The target was a KTSC domain-containing protein.

Target sequence: MSHEVYSDEDFQIVKRRDYIVIRKNHPYEFHSHFHKYSGARSLIKMFYKRIQPEDDYFNTAMKRVTTAEEFNNFVPQRRKQNYYNVNKGGKRR

Starting minibinder sequence: SDLELIKALLREAGFSEREVRVVAALLSSGQPDPAAIAGYTAAQLRTLRDRAVRSLRRRGLSSELVEIVSDVMATNIEEVRERRAAA

All structures and outcomes described here are predictions from a model, and none has been checked by experiment.

The first mutant, Ile68→Glu + Glu79→Ile in the binder's fourth helix, came out far behind the starting design in the prediction. Ile68 had rested against the target's His3 and Lys15, and Glu79 had formed salt bridges with its Arg41 and Lys45. The mutant could not be placed reliably, perhaps because it put a charge at a packing site and removed another that had suited its basic neighbours.

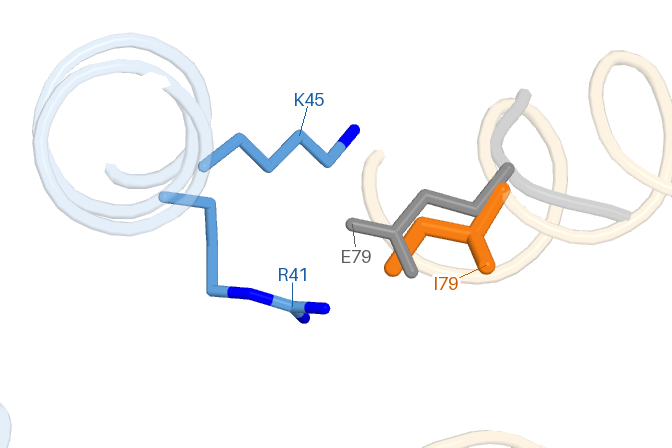
Glu79→Ile overlaid on the earlier pose near target Arg41 and Lys45, with the old side chain gray, the new one orange and target residues blue. These views use one predicted model apiece and draw its polar contacts as dashes; the description keeps to bonds found in a majority of the models.

With Glu67→Arg + Glu79→Leu + Glu82→Gln, predicted affinity fell sharply. In the starting sequence, still the working design, these glutamates paired with the target's Lys15, Arg41 and Lys45. No dependable binding arrangement emerged, and stripping negative charge from a helix that faced a positive surface was a plausible cause.

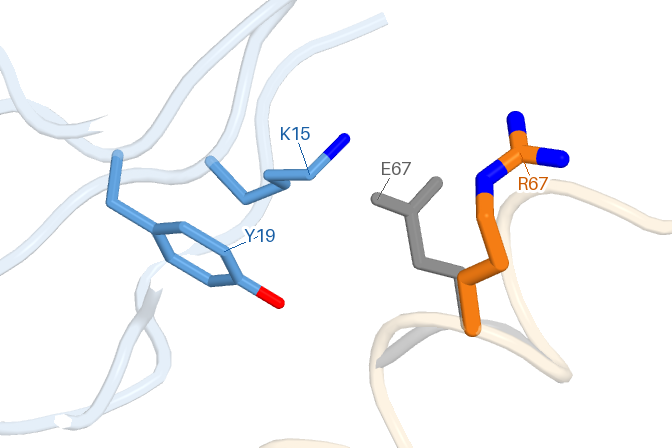
Glu67→Arg overlaid on the earlier pose, beside target Lys15 and Tyr19.

Asp2→Leu + Glu67→Arg + Thr75→Glu was inferior by the score. Asp2 had hydrogen-bonded to target His3, Glu67 had paired with target Lys15, and Thr75 had lain against the target's helical residues Tyr37, Ser38 and Arg41. Leucine's side chain cannot hydrogen-bond and arginine might repel lysine, but the modelled complex was too uncertain to show new contacts.

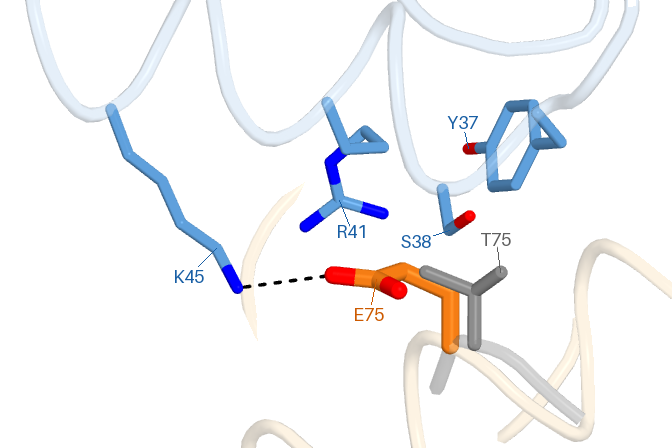
Thr75→Glu with target Tyr37, Ser38, Arg41 and Lys45.

The conservative pair Ile68→Leu + Glu79→Asp was predicted to bind more weakly. Asp79 kept the salt bridges to target Arg41 and Lys45, while Leu68 stayed on target Lys15 but exchanged His3 for Val5 and Tyr19. The binder's Glu67 lost its salt bridge and Asp71 its packing on target Tyr19, which may have outweighed a new backbone hydrogen bond from Ser29 to target Ser7.

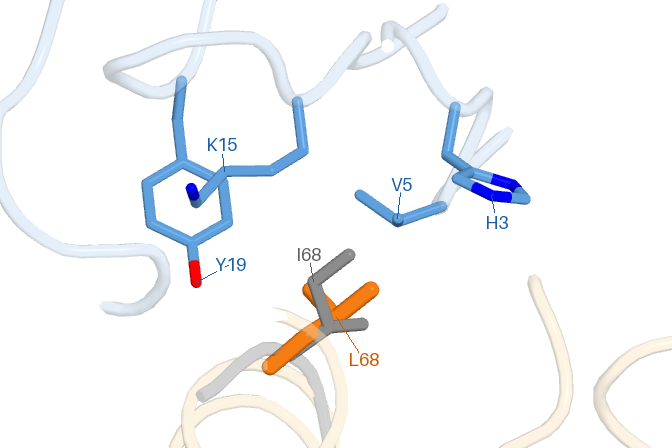
Ile68→Leu among target His3, Val5, Lys15 and Tyr19.

Ser29→Gln + Glu64→Ser + Glu67→His came out behind in the prediction. Ser29, in a binder loop, had hydrogen-bonded to the backbone of target Ser7, whereas Glu64 had only grazed the target. Removing acids near target Lys15 may have hurt, though the mutant's placement was too doubtful to tell.

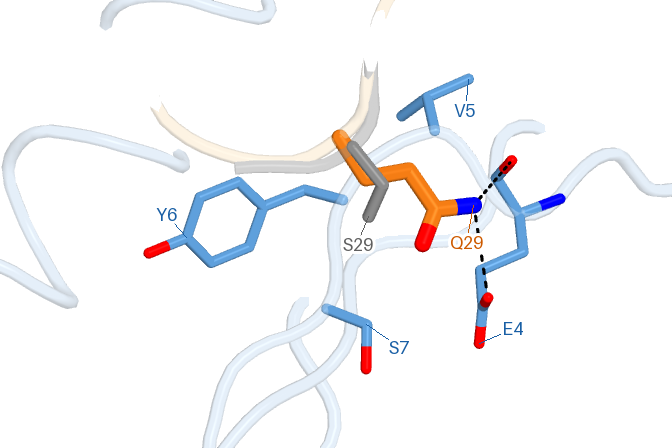
Ser29→Gln beside target Glu4, Val5, Tyr6 and Ser7.

Ser29→Pro + Ile68→Val + Glu79→Asp left predicted affinity about level and was not adopted. Pro29 lay against target Tyr6 and made a backbone hydrogen bond with Ser7, and the binder's Val72 reached target Val5. The smaller Val68 retained only target Lys15, while the binder's Asp2 lost its hydrogen bond, Glu67 its salt bridge and Asp71 its packing. Gains and losses apparently cancelled.

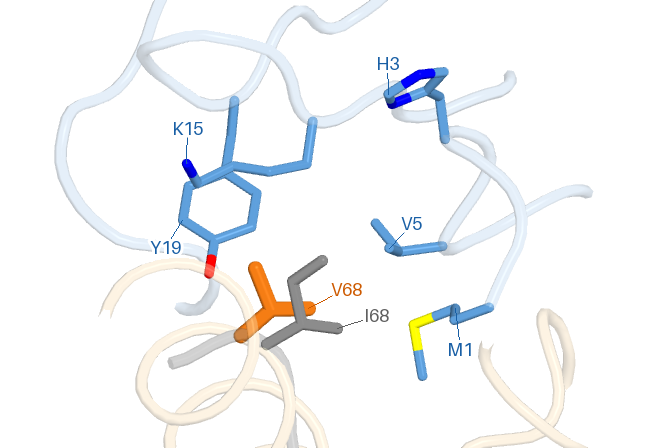
Ile68→Val with target Met1, His3, Val5, Lys15 and Tyr19.

Ser29→Pro + Asp71→Glu roughly tied with the working design by the score. Pro29 again met target Tyr6, in place of serine's hydrogen bond. Glu71, one carbon longer than aspartate, kept the contacts with target Tyr19 and also hydrogen-bonded to the backbone of target Tyr37. The added reach brought no clear advantage, so the working design stayed as it was.

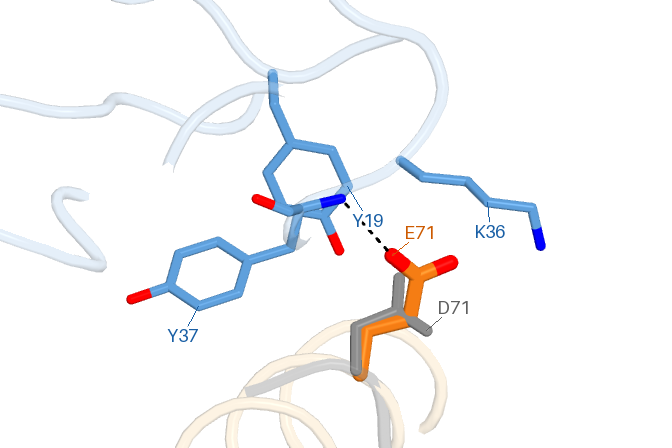
Asp71→Glu near target Tyr19, Lys36 and Tyr37.

With Leu65→Arg + Asn76→Tyr, both in the fourth helix, predicted affinity fell. Leu65 had just brushed target His3, and Asn76 had hydrogen-bonded to target Arg41. An extra positive charge or a bulky ring could have been unwelcome here, but there was no trustworthy complex to distinguish these explanations.

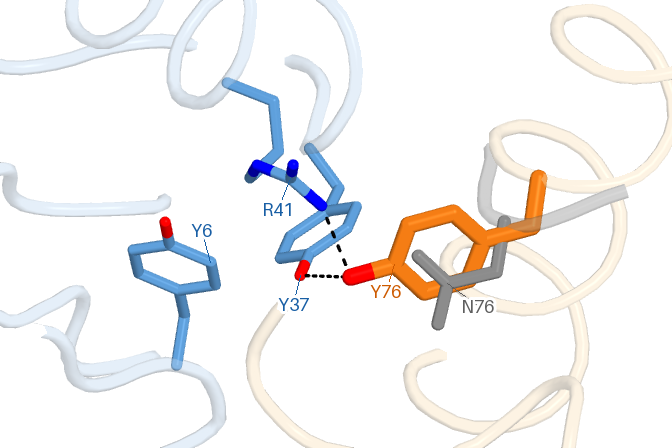
Asn76→Tyr with target Tyr6, Tyr37 and Arg41.

Gly30→Phe + Asp71→Phe + Glu79→Tyr was far inferior by the score. Gly30 had made little contact, but Asp71 had hydrogen-bonded to target Tyr19 and Glu79 had paired with target Arg41 and Lys45. The model found no convincing fit, suggesting that aromatic bulk was a poor substitute for those polar interactions.

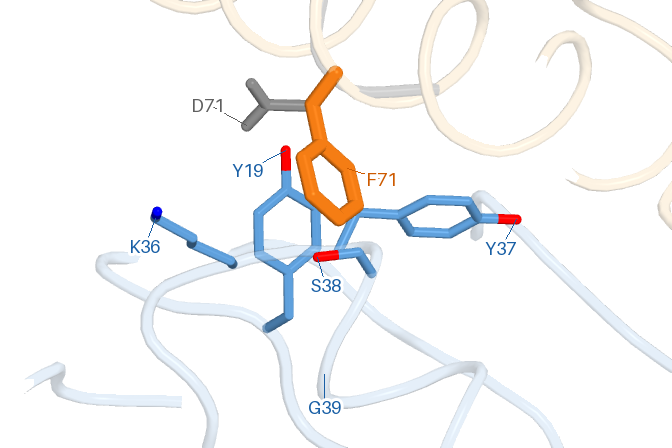
Asp71→Phe overlaid on the earlier pose, near target Tyr19, Lys36 and Tyr37.

Ser29→Ala + Leu65→Pro + Glu67→Arg was predicted to bind more weakly. The changes removed the hydroxyl that had bonded to target Ser7, reversed the charge facing target Lys15, and put proline, which lacks a backbone amide hydrogen, into a helix. Any of these could have contributed, and the binder's position was unresolved.

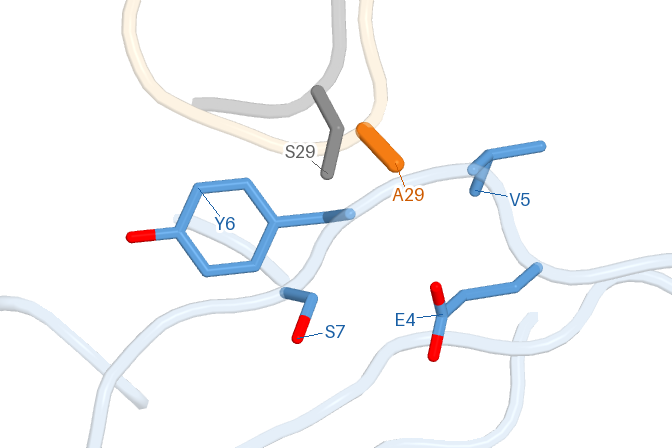
Ser29→Ala alongside target Glu4, Val5, Tyr6 and Ser7.

Asp2→Glu + Ala35→Lys + Thr75→Asp came out behind in the prediction. Glu2 touched target Met1 instead of bonding to His3, and the loop residue Lys35 made no lasting contact. Asp75 stayed against target Tyr37 and Ser38 but left Arg41. The binder's Asn76 and Glu79 lost their bonds to that arginine, and Glu82 its salt bridge to target Lys45. A loosened hold on the target helix seemed the likeliest cost.

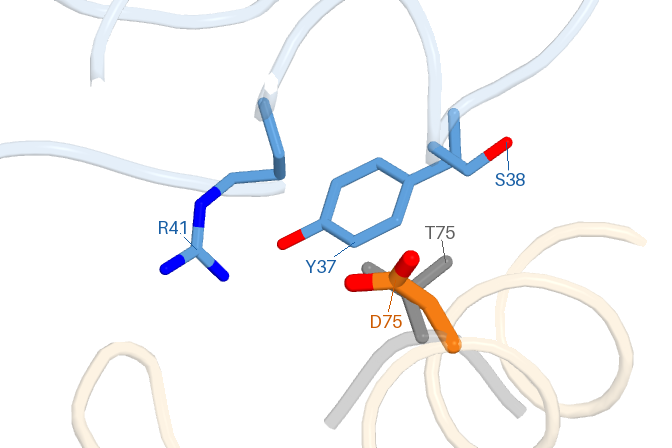
Thr75→Asp against target Tyr37, Ser38 and Arg41.

For Ser29→Glu + Glu67→Lys + Thr75→Ser, predicted affinity fell steeply. The changes replaced the serine that had bonded to target Ser7, set a lysine opposite target Lys15, and trimmed a methyl group from the residue lying on the target helix. Repulsion and poorer packing were both possible, but no reliable complex was available to confirm either.

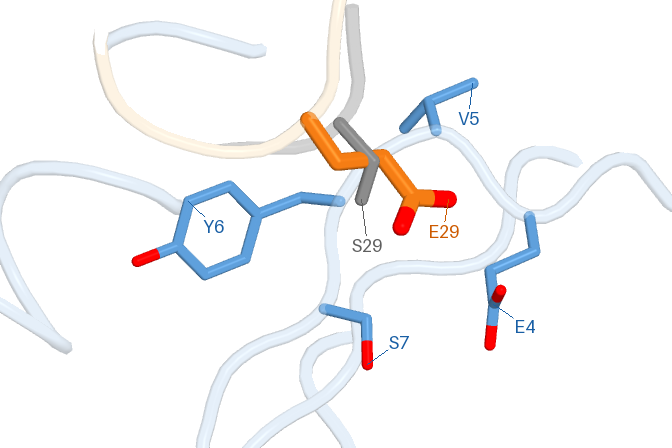
Ser29→Glu next to target Glu4, Val5, Tyr6 and Ser7.

With Ser29→Pro + Asp71→Glu + Thr75→Trp, predicted affinity rose, and this mutant became the working design. Pro29 met target Tyr6, and Glu71 nestled against target Tyr19, Lys36 and Tyr37, hydrogen-bonding to Tyr19 and the Tyr37 backbone. Trp75 covered target Tyr37, Ser38 and Arg41, as threonine had, although the binder's Asn76 and Glu79 lost their bonds to Arg41. The other two changes had been neutral together, so tryptophan made the difference in this background, probably because its broad ring fitted the helix surface more fully.

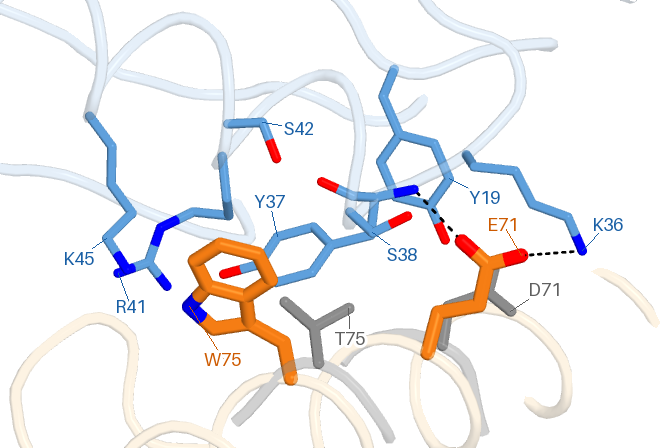
Thr75→Trp + Asp71→Glu with target Tyr19, Lys36, Tyr37, Ser38 and Arg41.

Pro29→Asp + Glu64→Gln + Glu79→Val was inferior to the new working design by the score. Gln64, in the fourth helix, did more than the glutamate it replaced, hydrogen-bonding to target His3 and to the target backbone at Met1, Lys15 and Arg16. However, Asp29 gave up proline's packing against target Tyr6, and Val79 could not keep the salt bridge to target Lys45. Those losses seemed to matter more than the added hydrogen bonds.

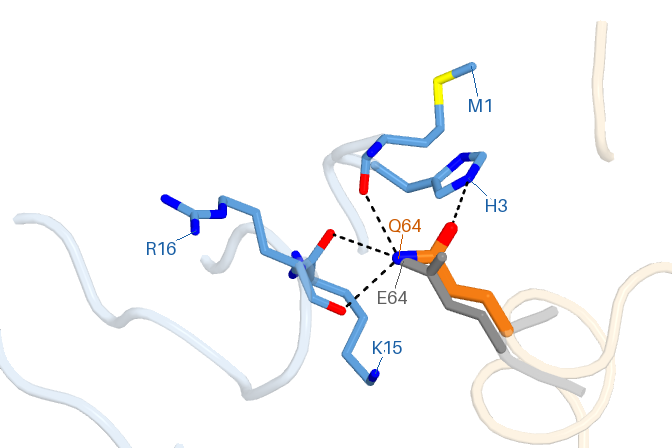
Glu64→Gln among target Met1, His3, Lys15 and Arg16.

Ile37→Val + Leu65→Glu + Trp75→Thr was predicted to bind much more weakly. The binder's loop position 37 had no lasting target contact before or after, and Glu65 only skimmed target His3, where leucine had been packing. Thr75 kept target Tyr37 and Arg41 but lost Ser38. The bonds from the binder's Asn76 and Glu79 to target Arg41 returned, yet they apparently could not make up for the missing ring and the looser packing around target His3.

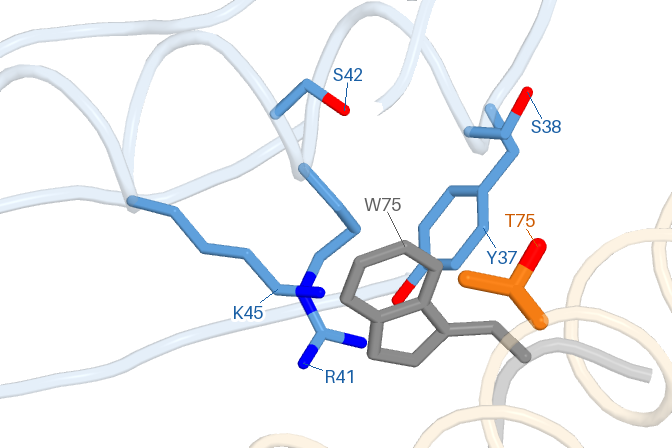
Trp75→Thr near target Tyr37, Ser38, Arg41, Ser42 and Lys45.

Ile68→Thr + Glu71→Asp + Trp75→Thr came out far behind in the prediction. Each side chain became smaller and touched less of the target: Thr68 kept only Lys15, Asp71 only its hydrogen bond to Tyr19, and Thr75 only Tyr37. The binder also shifted position, suggesting that these residues, on successive turns of one helical face, had together helped to seat it.

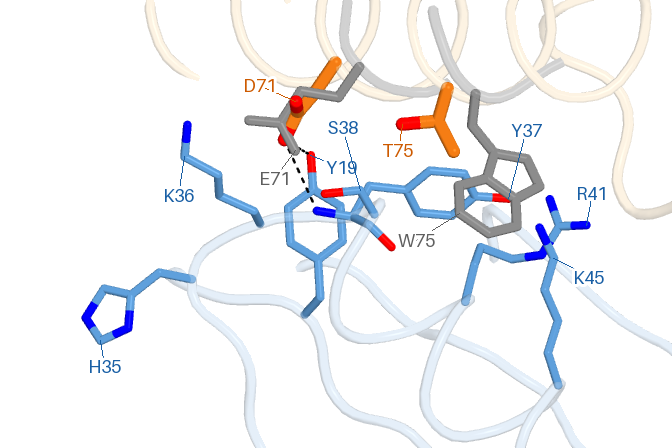
Glu71→Asp + Trp75→Thr with target Tyr19, Lys36, Tyr37, Ser38 and Arg41.

Gly30→Ser + Gln31→Pro + Ile68→Val was superior by the score, and all three changes were carried forward. Val68 rested on target Lys15 and Tyr19, where isoleucine had touched His3, Val5 and Lys15. Neither loop change made steady contact, but the neighbouring Pro29 gained a backbone hydrogen bond with target Ser7. Elsewhere in the binder, Glu79 moved from target Lys45 to Arg41, and Asp2 and Glu67 lost their bonds. Replacing glycine and adding proline may have stiffened the loop in a useful shape, though no change was tested alone.

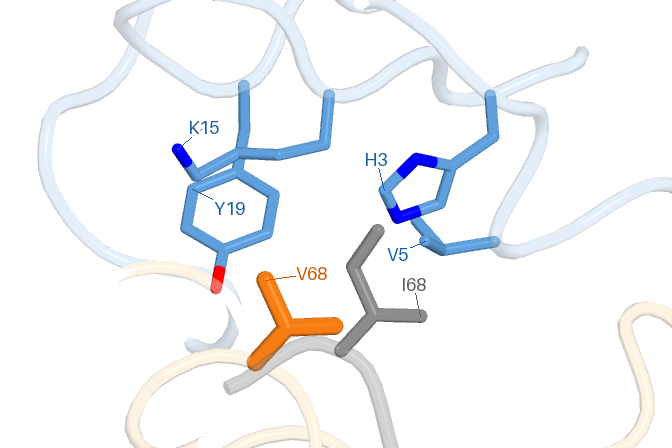
Ile68→Val beside target His3, Val5, Lys15 and Tyr19.

With Ser28→Phe + Ser30→Asn + Trp75→Glu, predicted affinity fell a long way. In the loop, Phe28 and Asn30 newly settled against target Val5 and Tyr6, respectively, but Pro29 lost both its packing and its backbone hydrogen bond. Glu75 remained on the target helix and formed a salt bridge with its Lys45, while the binder's Glu71 stopped packing against target Tyr37. The new contacts were probably poor compensation for the loss of the large ring and the proline's hold.

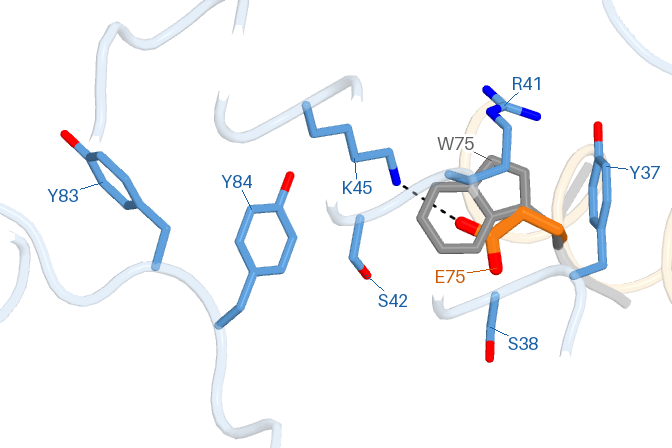
Trp75→Glu against target Tyr37, Ser38, Arg41 and Lys45.

Leu27→Ala + Leu65→Asp was predicted to bind more tightly and became the working design. Neither position 27, in the binder's second helix, nor position 65, in its fourth, touched the target steadily before or after, so the contacts did not explain the gain. Extra negative charge near a basic surface was one possibility, but the two changes were never separated.

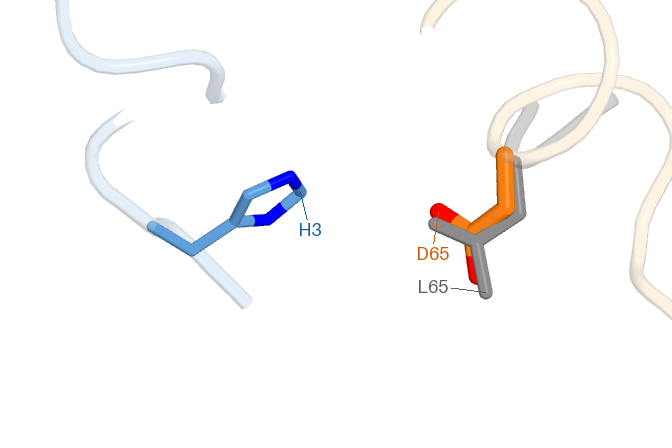
Leu65→Asp with target His3.

That mutant was the best overall and came out far ahead of the starting design in the prediction. It carried Leu27→Ala + Ser29→Pro + Gly30→Ser + Gln31→Pro + Leu65→Asp + Ile68→Val + Asp71→Glu + Thr75→Trp, and its interface was modelled with confidence.

Final minibinder sequence: SDLELIKALLREAGFSEREVRVVAALASPSPPDPAAIAGYTAAQLRTLRDRAVRSLRRRGLSSEDVEVVSEVMAWNIEEVRERRAAA

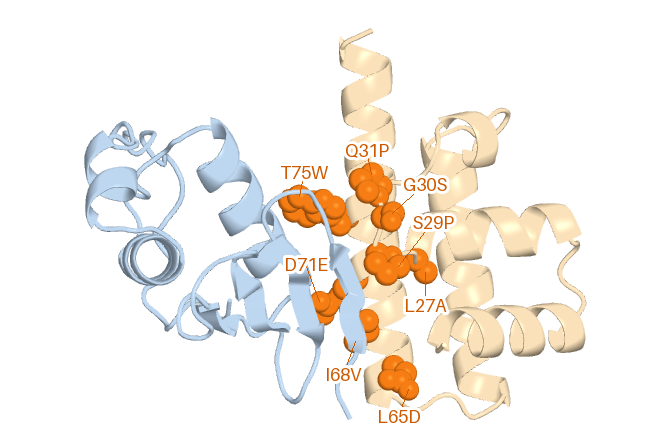
The whole final complex, with the target pale blue, the binder pale orange and the side chains that differ from the start as orange spheres.

Against this target, the predictions favored a binder whose fourth helix carried most of the interface. They preferred a broad aromatic side chain, Trp75, over target Tyr37, Ser38 and Arg41, accompanied by Glu71, long enough to hydrogen-bond to both target Tyr19 and the Tyr37 backbone. Compact hydrophobic residues filled in beside them, with Val68 on target Lys15 and Tyr19, and Val72 on target Tyr37. Acids flanked this centre: in the final design, Glu64, Glu79 and Glu82 paired with target Lys15, Arg41 and Lys45, respectively. Outside that helix, the binder's Pro29 held the target strand from Val5 to Ser7, and its Asp2 bonded to target His3.

The predictions disfavored mutants with positive charge at binder positions 65 or 67, no acid at 79, a polar residue at 68, or a small or acidic residue in place of Trp75. Those changes always came with others, so they are best read as patterns to avoid, with the cost of each still uncertain.